Designing a minibinder for holo-[acyl-carrier-protein] synthase

This site on bacterial holo-[acyl-carrier-protein] synthase poses a mixed chemical problem: a binder must cover oily methionines and aromatic rings while accommodating the charged side chains around them and a glycine-rich loop. All structures and binding effects here come from computational prediction, not laboratory testing.

Target sequence: MIIGIGVDVCDISRWEAAVQRHPGMVRKMLTHTEAVMPARSQAARFAAKEALYKALGGGEGLSWQDCEVVTDGEAVRFELRGSLARRAEELGVRRVHLSLTHDAGVAVAMVVCEG

Starting binder, 75 residues: DDDAELEAALARLRELEREGRFPVSVDEMVREGRRARRKGPRPARRFARRARRRFRDSDLFLDVLPVLIFLLDDD

In silico complex, binder last:
Amino acid sequence: MIIGIGVDVCDISRWEAAVQRHPGMVRKMLTHTEAVMPARSQAARFAAKEALYKALGGGEGLSWQDCEVVTDGEAVRFELRGSLARRAEELGVRRVHLSLTHDAGVAVAMVVCEG
Amino acid sequence: DDDAELEAALARLRELEREGRFPVSVDEMVREGRRARRKGPRPARRFARRARRRFRDSDLFLDVLPVLIFLLDDD
Repeated sequence: MIIGIGVDVCDISRWEAAVQRHPGMVRKMLTHTEAVMPARSQAARFAAKEALYKALGGGEGLSWQDCEVVTDGEAVRFELRGSLARRAEELGVRRVHLSLTHDAGVAVAMVVCEG
Repeated sequence: DDDAELEAALARLRELEREGRFPVSVDEMVREGRRARRKGPRPARRFARRARRRFRDSDLFLDVLPVLIFLLDDD
């Protein structure tokens, strides 16, 4: 059963400009592993976390550090922890599906939360 | 640090406001945010949620987000 779907798009150049303007934003929004990635990969991770927020119903703000996008070969998935993992469980989420891409100067993420 | 990040974020929003590219008064938004923070965590989260809803589908979101992060964050 699908509990929620989210999609988000992040302009990579706008992401880069925002990071240059506000370097502390990266520290707050991305895990250490995510923060050392190239700008296009960071933008994809930001879009992924925004898409997850939408898929979970957009309630209280998500803890940015409670989710990490991890790679496994060519695939990506979320690792959820802490209060975010508890939030997902309370909503009946059993699986979180994630797909990322970037092309034409944008990063796109799609998230499906399945119960 | 967080104070310097907040000042830079506000300077950016005020620049956009002077250019007619920001839909609300920056000073009013900051005043509302500070008031919400003083009232406690729940009012602060409510303010942040309203701001995210207003801006999340606009090209201003990445300019507003640092304000939400650094204005409302405890430190």

Each variant makes substitutions in the current lead, initially the starting binder. Residues belong to the binder unless marked as the target's.

Problem: In helix 1, E5 lies against target H22 and G24, and R12 sits beside the similarly charged target R21. Explain what E5W with R12E does to binding.

Solution: It greatly impairs predicted binding. E12 forms a salt bridge with target R21 and W5 hydrogen-bonds to target H22, but F70 loses target G24 and M25, and D2 loses its bridge to target K28. These losses may outweigh the gains.

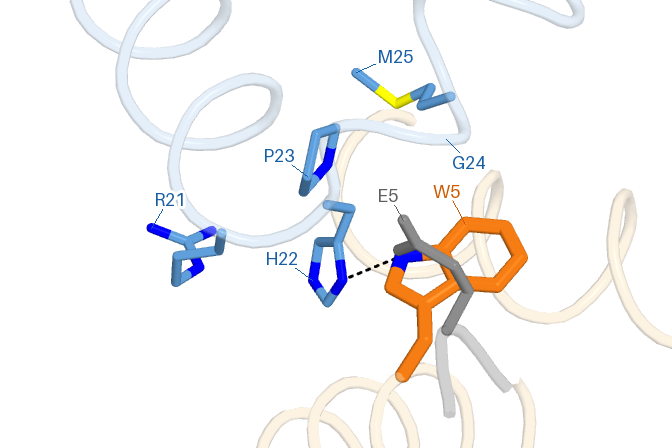
E5W near target H22 and G24, with the old side chain gray, the new one orange and target residues blue. Each close-up shows one of several predicted models, with close polar atoms joined by dashes; the text goes by what most predictions agree on, which may be fewer bonds.

Problem: E5 also hydrogen-bonds to the backbone of target G24, while F70 in helix 4 covers target G24, M25 and K28. Would you keep or drop E5L with F70Y?

Solution: Either way; predicted binding holds, so the current lead stays. L5 loses that hydrogen bond, while Y70 makes one to the backbone of target M25, possibly an even trade.

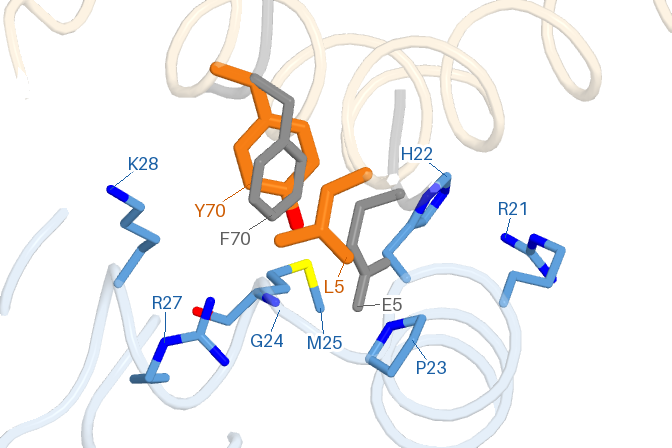
F70Y and E5L around target H22, G24, M25 and K28.

Problem: A9 in helix 1 grazes target H22, and R12 rests against target R21. Does A9Q with R12E help or harm binding?

Solution: It harms predicted binding severely, although Q9 hydrogen-bonds to both target residues and E12 pairs with target R21. R12E is common to both large setbacks, suggesting that glutamate suits this position poorly despite the complementary charge.

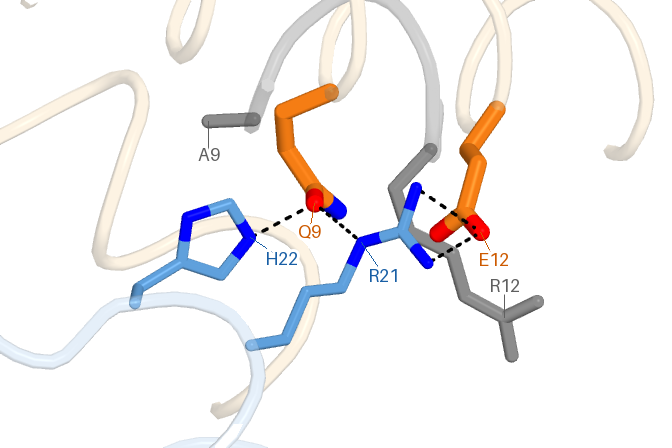
R12E and A9Q beside target R21 and H22.

Problem: In helix 3, R45 forms a salt bridge with target E60, and R52 with target E50. After R45K with R52E, does binding go down?

Solution: Yes, predicted binding falls. K45 hardly reaches the target and E52 has no stable partner. New salt bridges from R56 and D57 apparently cannot replace the original pairs.

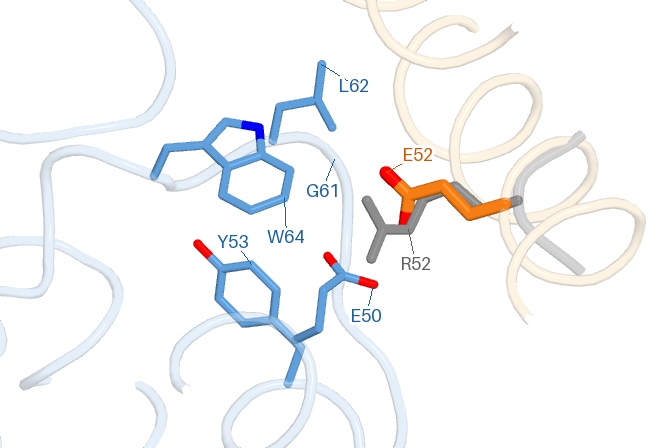
R52E near target E50 and Y53.

Problem: D2 in helix 1 pairs with target R27 and K28, while L62 in helix 4 nestles among target R14, W15, A18 and F46. Explain what D2R with L62F does.

Solution: It impairs predicted binding. F62 adds target C10, but R2 loses both salt bridges. Charge repulsion, the bulkier ring or both could be responsible.

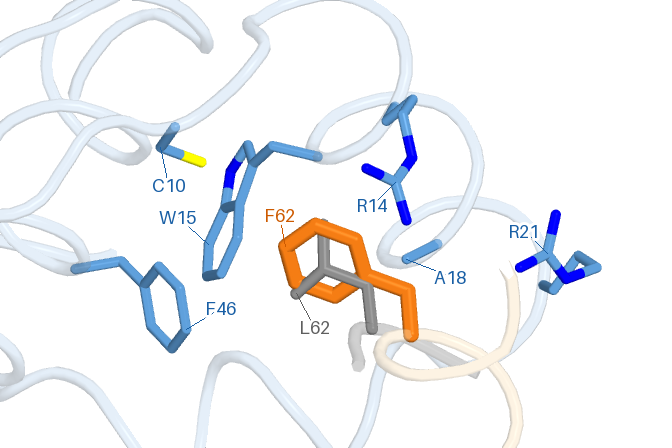
L62F among target C10, R14, W15, A18 and F46.

Problem: E5 contacts target H22 and G24, and nearby A8 skims target R21 and H22. Would you keep or drop E5M with A8S?

Solution: Drop it; modelled binding suffers. M5 touches only target G24, without the hydrogen bond, and S8 adds nothing. Leucine loses the same contacts in a variant that holds level, so contacts alone do not explain this.

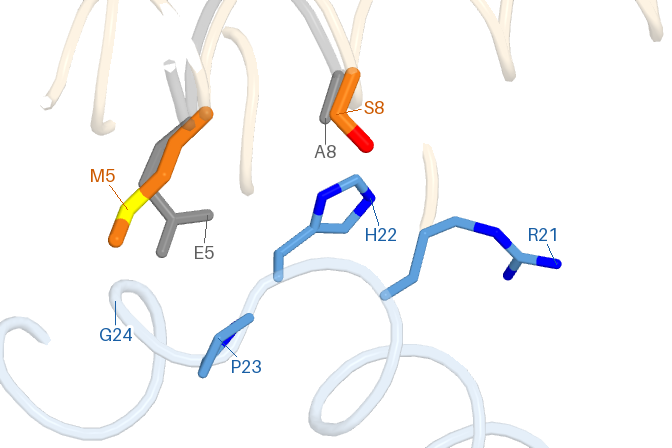
E5M and A8S near target R21, H22 and G24.

Problem: F61 in helix 4 leans on target F46 and E50, and F70 on target G24, M25 and K28. Does F61Q with F70L help or harm?

Solution: It harms predicted binding. Q61 hydrogen-bonds to target E50, but L70 only brushes target K28. Giving up broad aromatic surfaces probably costs packing, though neither substitution is isolated.

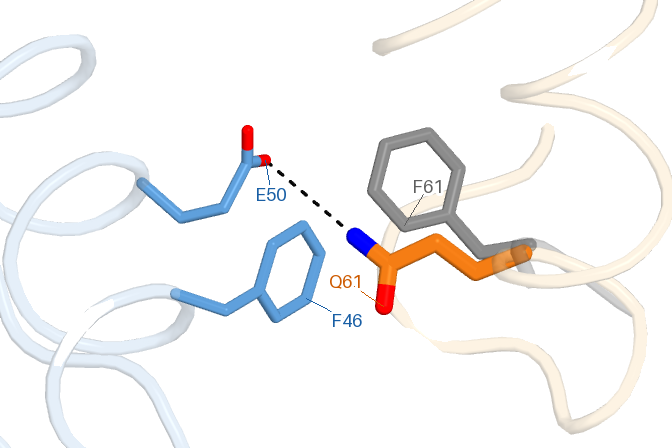
F61Q beside target F46 and E50.

Problem: R12 touches target R21, and binder L62 sits among target R14, W15, A18 and F46. After R12K with L62Y, does binding decline?

Solution: Yes, it is predicted to decline. K12 makes no lasting contact, and Y62 loses target F46. Both aromatic replacements at binder position 62 accompany setbacks, hinting that leucine fits this hollow better.

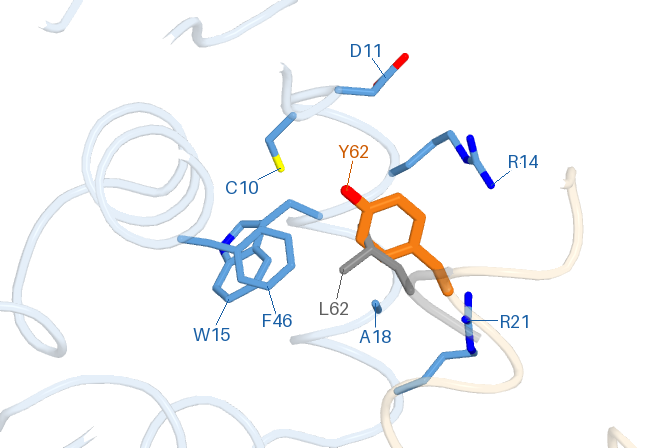
L62Y among target R14, W15, A18 and F46.

Problem: R12 faces target R21, while F61 meets target F46 and E50. Explain what R12W with F61Y does to binding.

Solution: It enhances predicted binding, and this variant becomes the current lead. W12 spreads across target R21 and H22, Y61 adds a hydrogen bond to target E50, and D63 gains one to target H22. Tryptophan plausibly replaces repulsion with a flat surface suited to arginine, but either substitution could contribute.

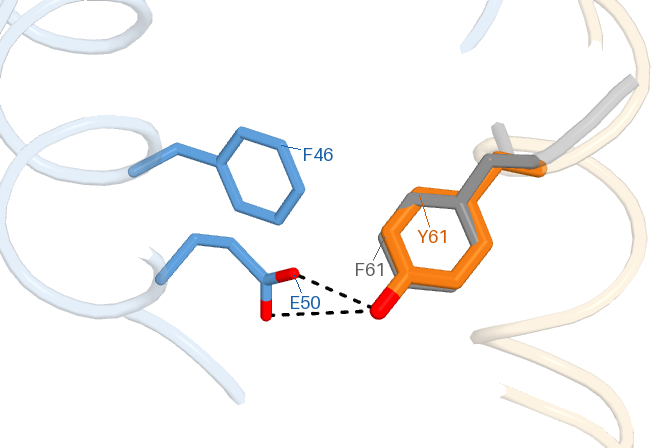
F61Y beside target F46 and E50.

Problem: Y61 now engages target F46 and E50, and F70 covers target G24 and K28. Would you keep or drop Y61S with F70Y?

Solution: Drop it; predicted binding weakens. Y70 hydrogen-bonds to the target backbone, but S61 has no steady partner. Since F70Y is tolerated earlier, the missing ring at 61 is the likelier cause.

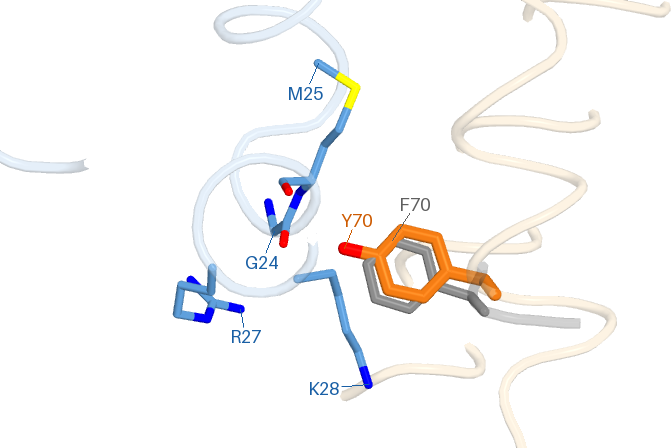
F70Y near target G24, M25 and K28.

Problem: E5 hydrogen-bonds to the backbone of target G24, and Y61 to target E50. Does E5D with Y61F help or harm?

Solution: Neither, really, in the prediction, so the current lead stands. D5 switches to a salt bridge with target R27, and F61 still touches target E50. Unless that bridge compensates, the hydroxyl matters little, which points to W12 for the earlier gain.

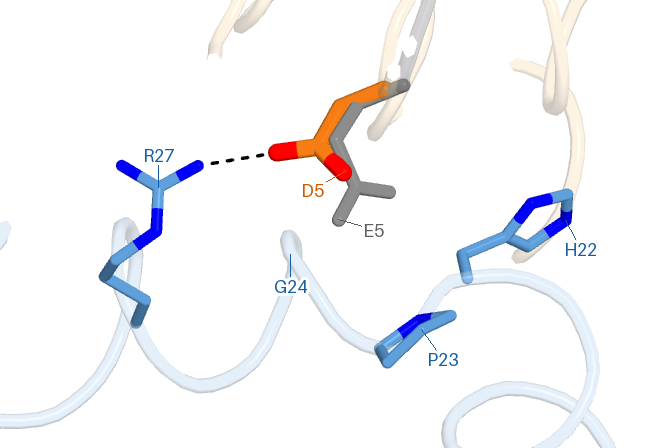
E5D near target G24 and R27.

Problem: W12 covers target R21 and H22, and loop residue D59 rests against target R14. After W12Q with D59E, does binding go down?

Solution: Yes, computed binding drops. Q12 retains only target R21, E59 scarcely meets target R14, and D63 loses its bond to target H22. The large ring probably supports this patch.

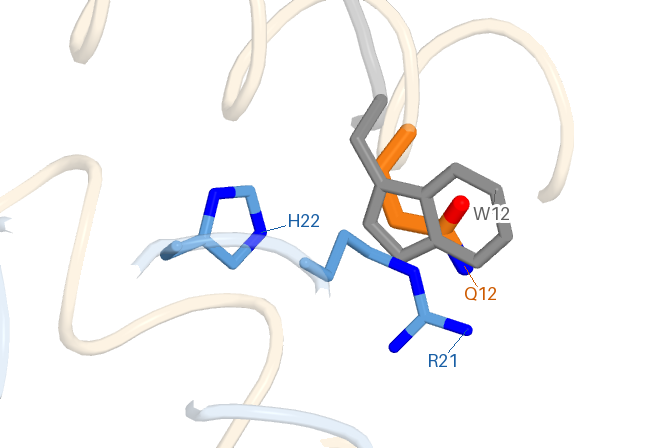
W12Q beside target R21 and H22.

Problem: D59 touches target R14, while L72 in helix 4 has no stable target partner. Explain what D59E with L72F does.

Solution: It leaves predicted binding essentially unchanged and is not adopted. E59 grazes target R14, and F72 finds no partner. This tolerance of D59E further implicates W12Q in the previous loss.

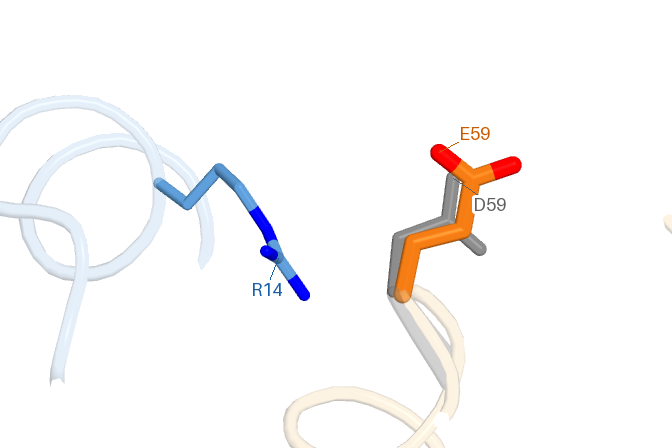
D59E beside target R14.

Problem: D59 lies against target R14, and F70 against target G24 and K28. Would you keep or drop D59A with F70Y?

Solution: Either way; modelled binding hardly shifts, and the current lead remains. A59 nearly loses contact, while Y70 hydrogen-bonds to the backbone of target G24 and M25. Such bonds may merely replace bonds to water.

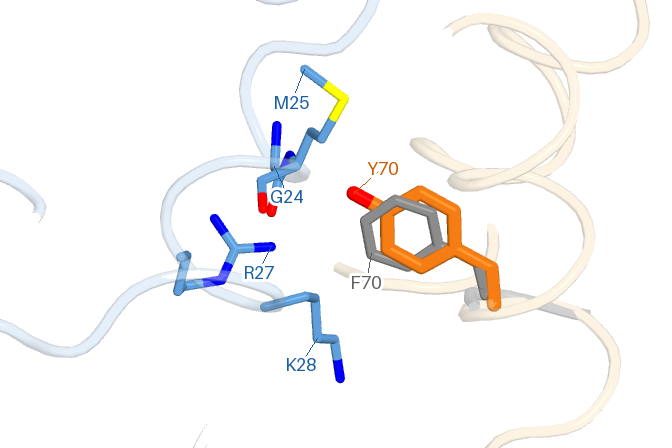
F70Y alongside target G24, M25 and K28.

Problem: In helix 4, P66 contacts target H22 and M25, and I69 contacts target K28, M29 and W64. Does P66N with I69T help or harm?

Solution: It helps predicted binding, and this variant becomes the current lead. N66 keeps proline's partners, T69 hydrogen-bonds to target W64, and R45 and R49 bond to the backbone of the target's glycine-rich loop. Removing proline may relax the helix, and threonine adds a polar anchor, but their effects are not separated.

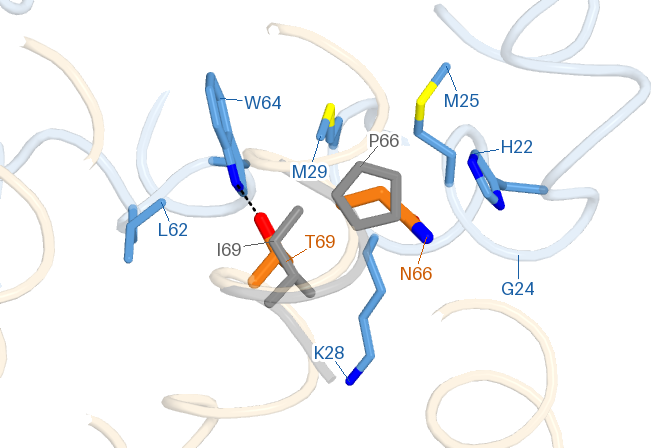
I69T and P66N among target H22, M25, K28 and W64.

Problem: D59 now only skims target R14, and N66 meets target H22 and M25. After D59Q with N66L, does binding fall?

Solution: No, predicted binding stays level, and the current lead is retained. Q59 hydrogen-bonds to target R14, and L66 also reaches target K28 and M29. Position 66 apparently does not require asparagine.

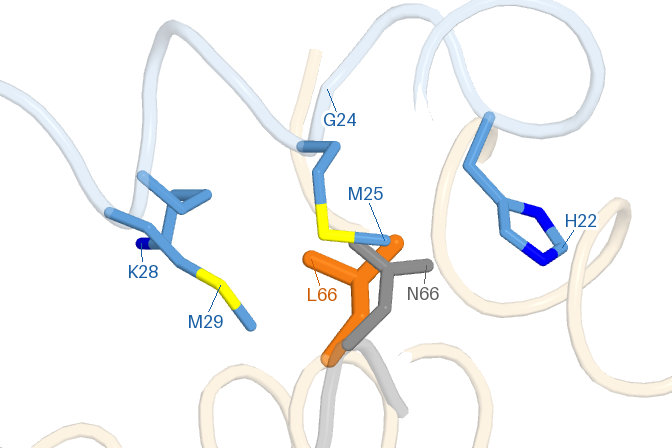
N66L among target H22, M25, K28 and M29.

Problem: Y61 hydrogen-bonds to target E50, while D63 in helix 4 pairs with target R21 and bonds to target H22. Explain what Y61R with D63G does.

Solution: It impairs predicted binding. R61 forms salt bridges with target D8 and E50, but G63 loses its contacts and D2 loses both bridges. Glycine may also loosen the helix, so arginine cannot be judged alone.

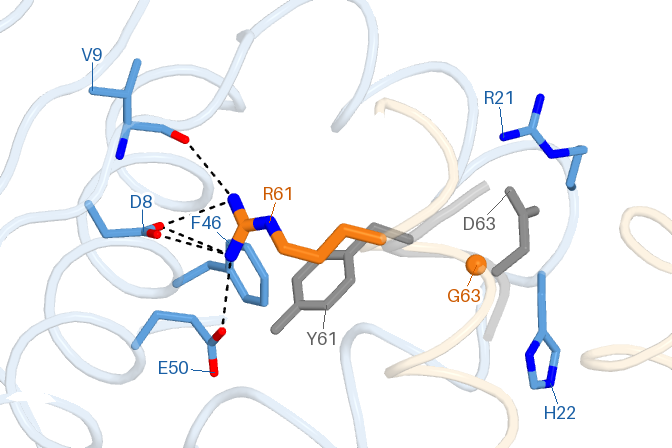
Y61R and D63G near target D8, R21, H22 and E50.

Problem: R45 holds target E60 and the backbone of target G59, and loop residue D73 pairs with target K28. Would you keep or drop R45A with D73T?

Solution: Either way; predicted binding is about the same, so the current lead stays. A45 only brushes the target loop, and T73 settles against target L62. These salt bridges seem dispensable, perhaps because water screens them.

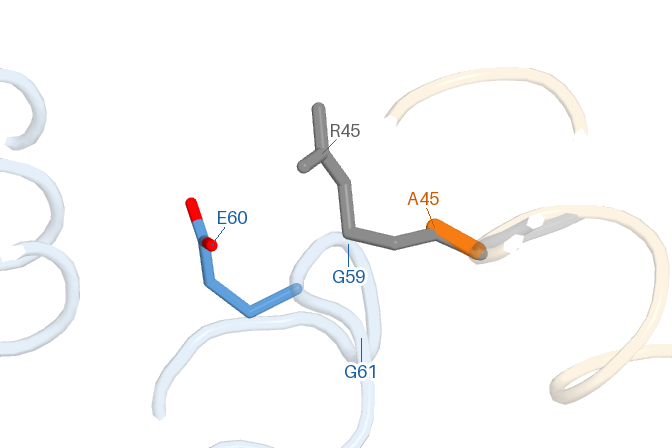
R45A near target G59, E60 and G61.

The best design overall carries R12W, F61Y, P66N and I69T. It is predicted to bind far better than the starting binder, with a confidently modelled interface.

Final sequence: DDDAELEAALAWLRELEREGRFPVSVDEMVREGRRARRKGPRPARRFARRARRRFRDSDLYLDVLNVLTFLLDDD

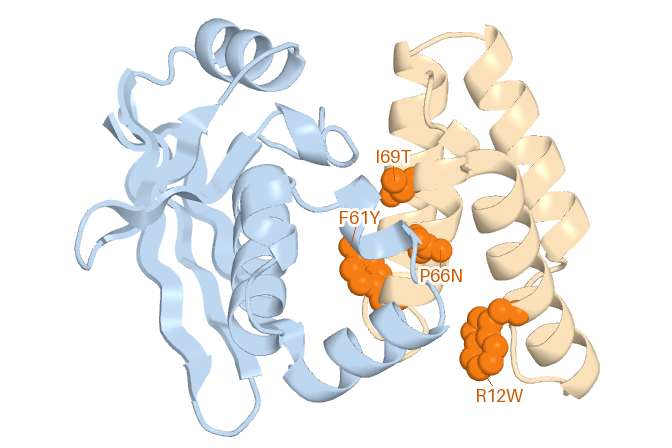
The final complex, with the target pale blue, the binder pale orange and side chains that differ from the start as orange spheres.

The predictions favor an interface built around binder helix 4: an aromatic ring at 61 beside target E50, leucines at 62 and 65 against target F46, aspartate at 63 facing target R21 and H22, and phenylalanine or tyrosine at 70. They also favor asparagine or leucine over proline at 66, together with threonine at 69 bonding to target W64. On the flanks, they favor tryptophan at 12 against target R21, an acid at 2 near target R27 and K28, and arginine at 52 opposite target E50. Positions 45, 59, 72 and 73 appear more forgiving.

Because the substitutions come in pairs, individual preferences remain inferences. With that caution, the predictions argue against glutamate at 12, charge reversals at 2 and 52, aromatic rings at 62, and much smaller side chains at 61 or 63.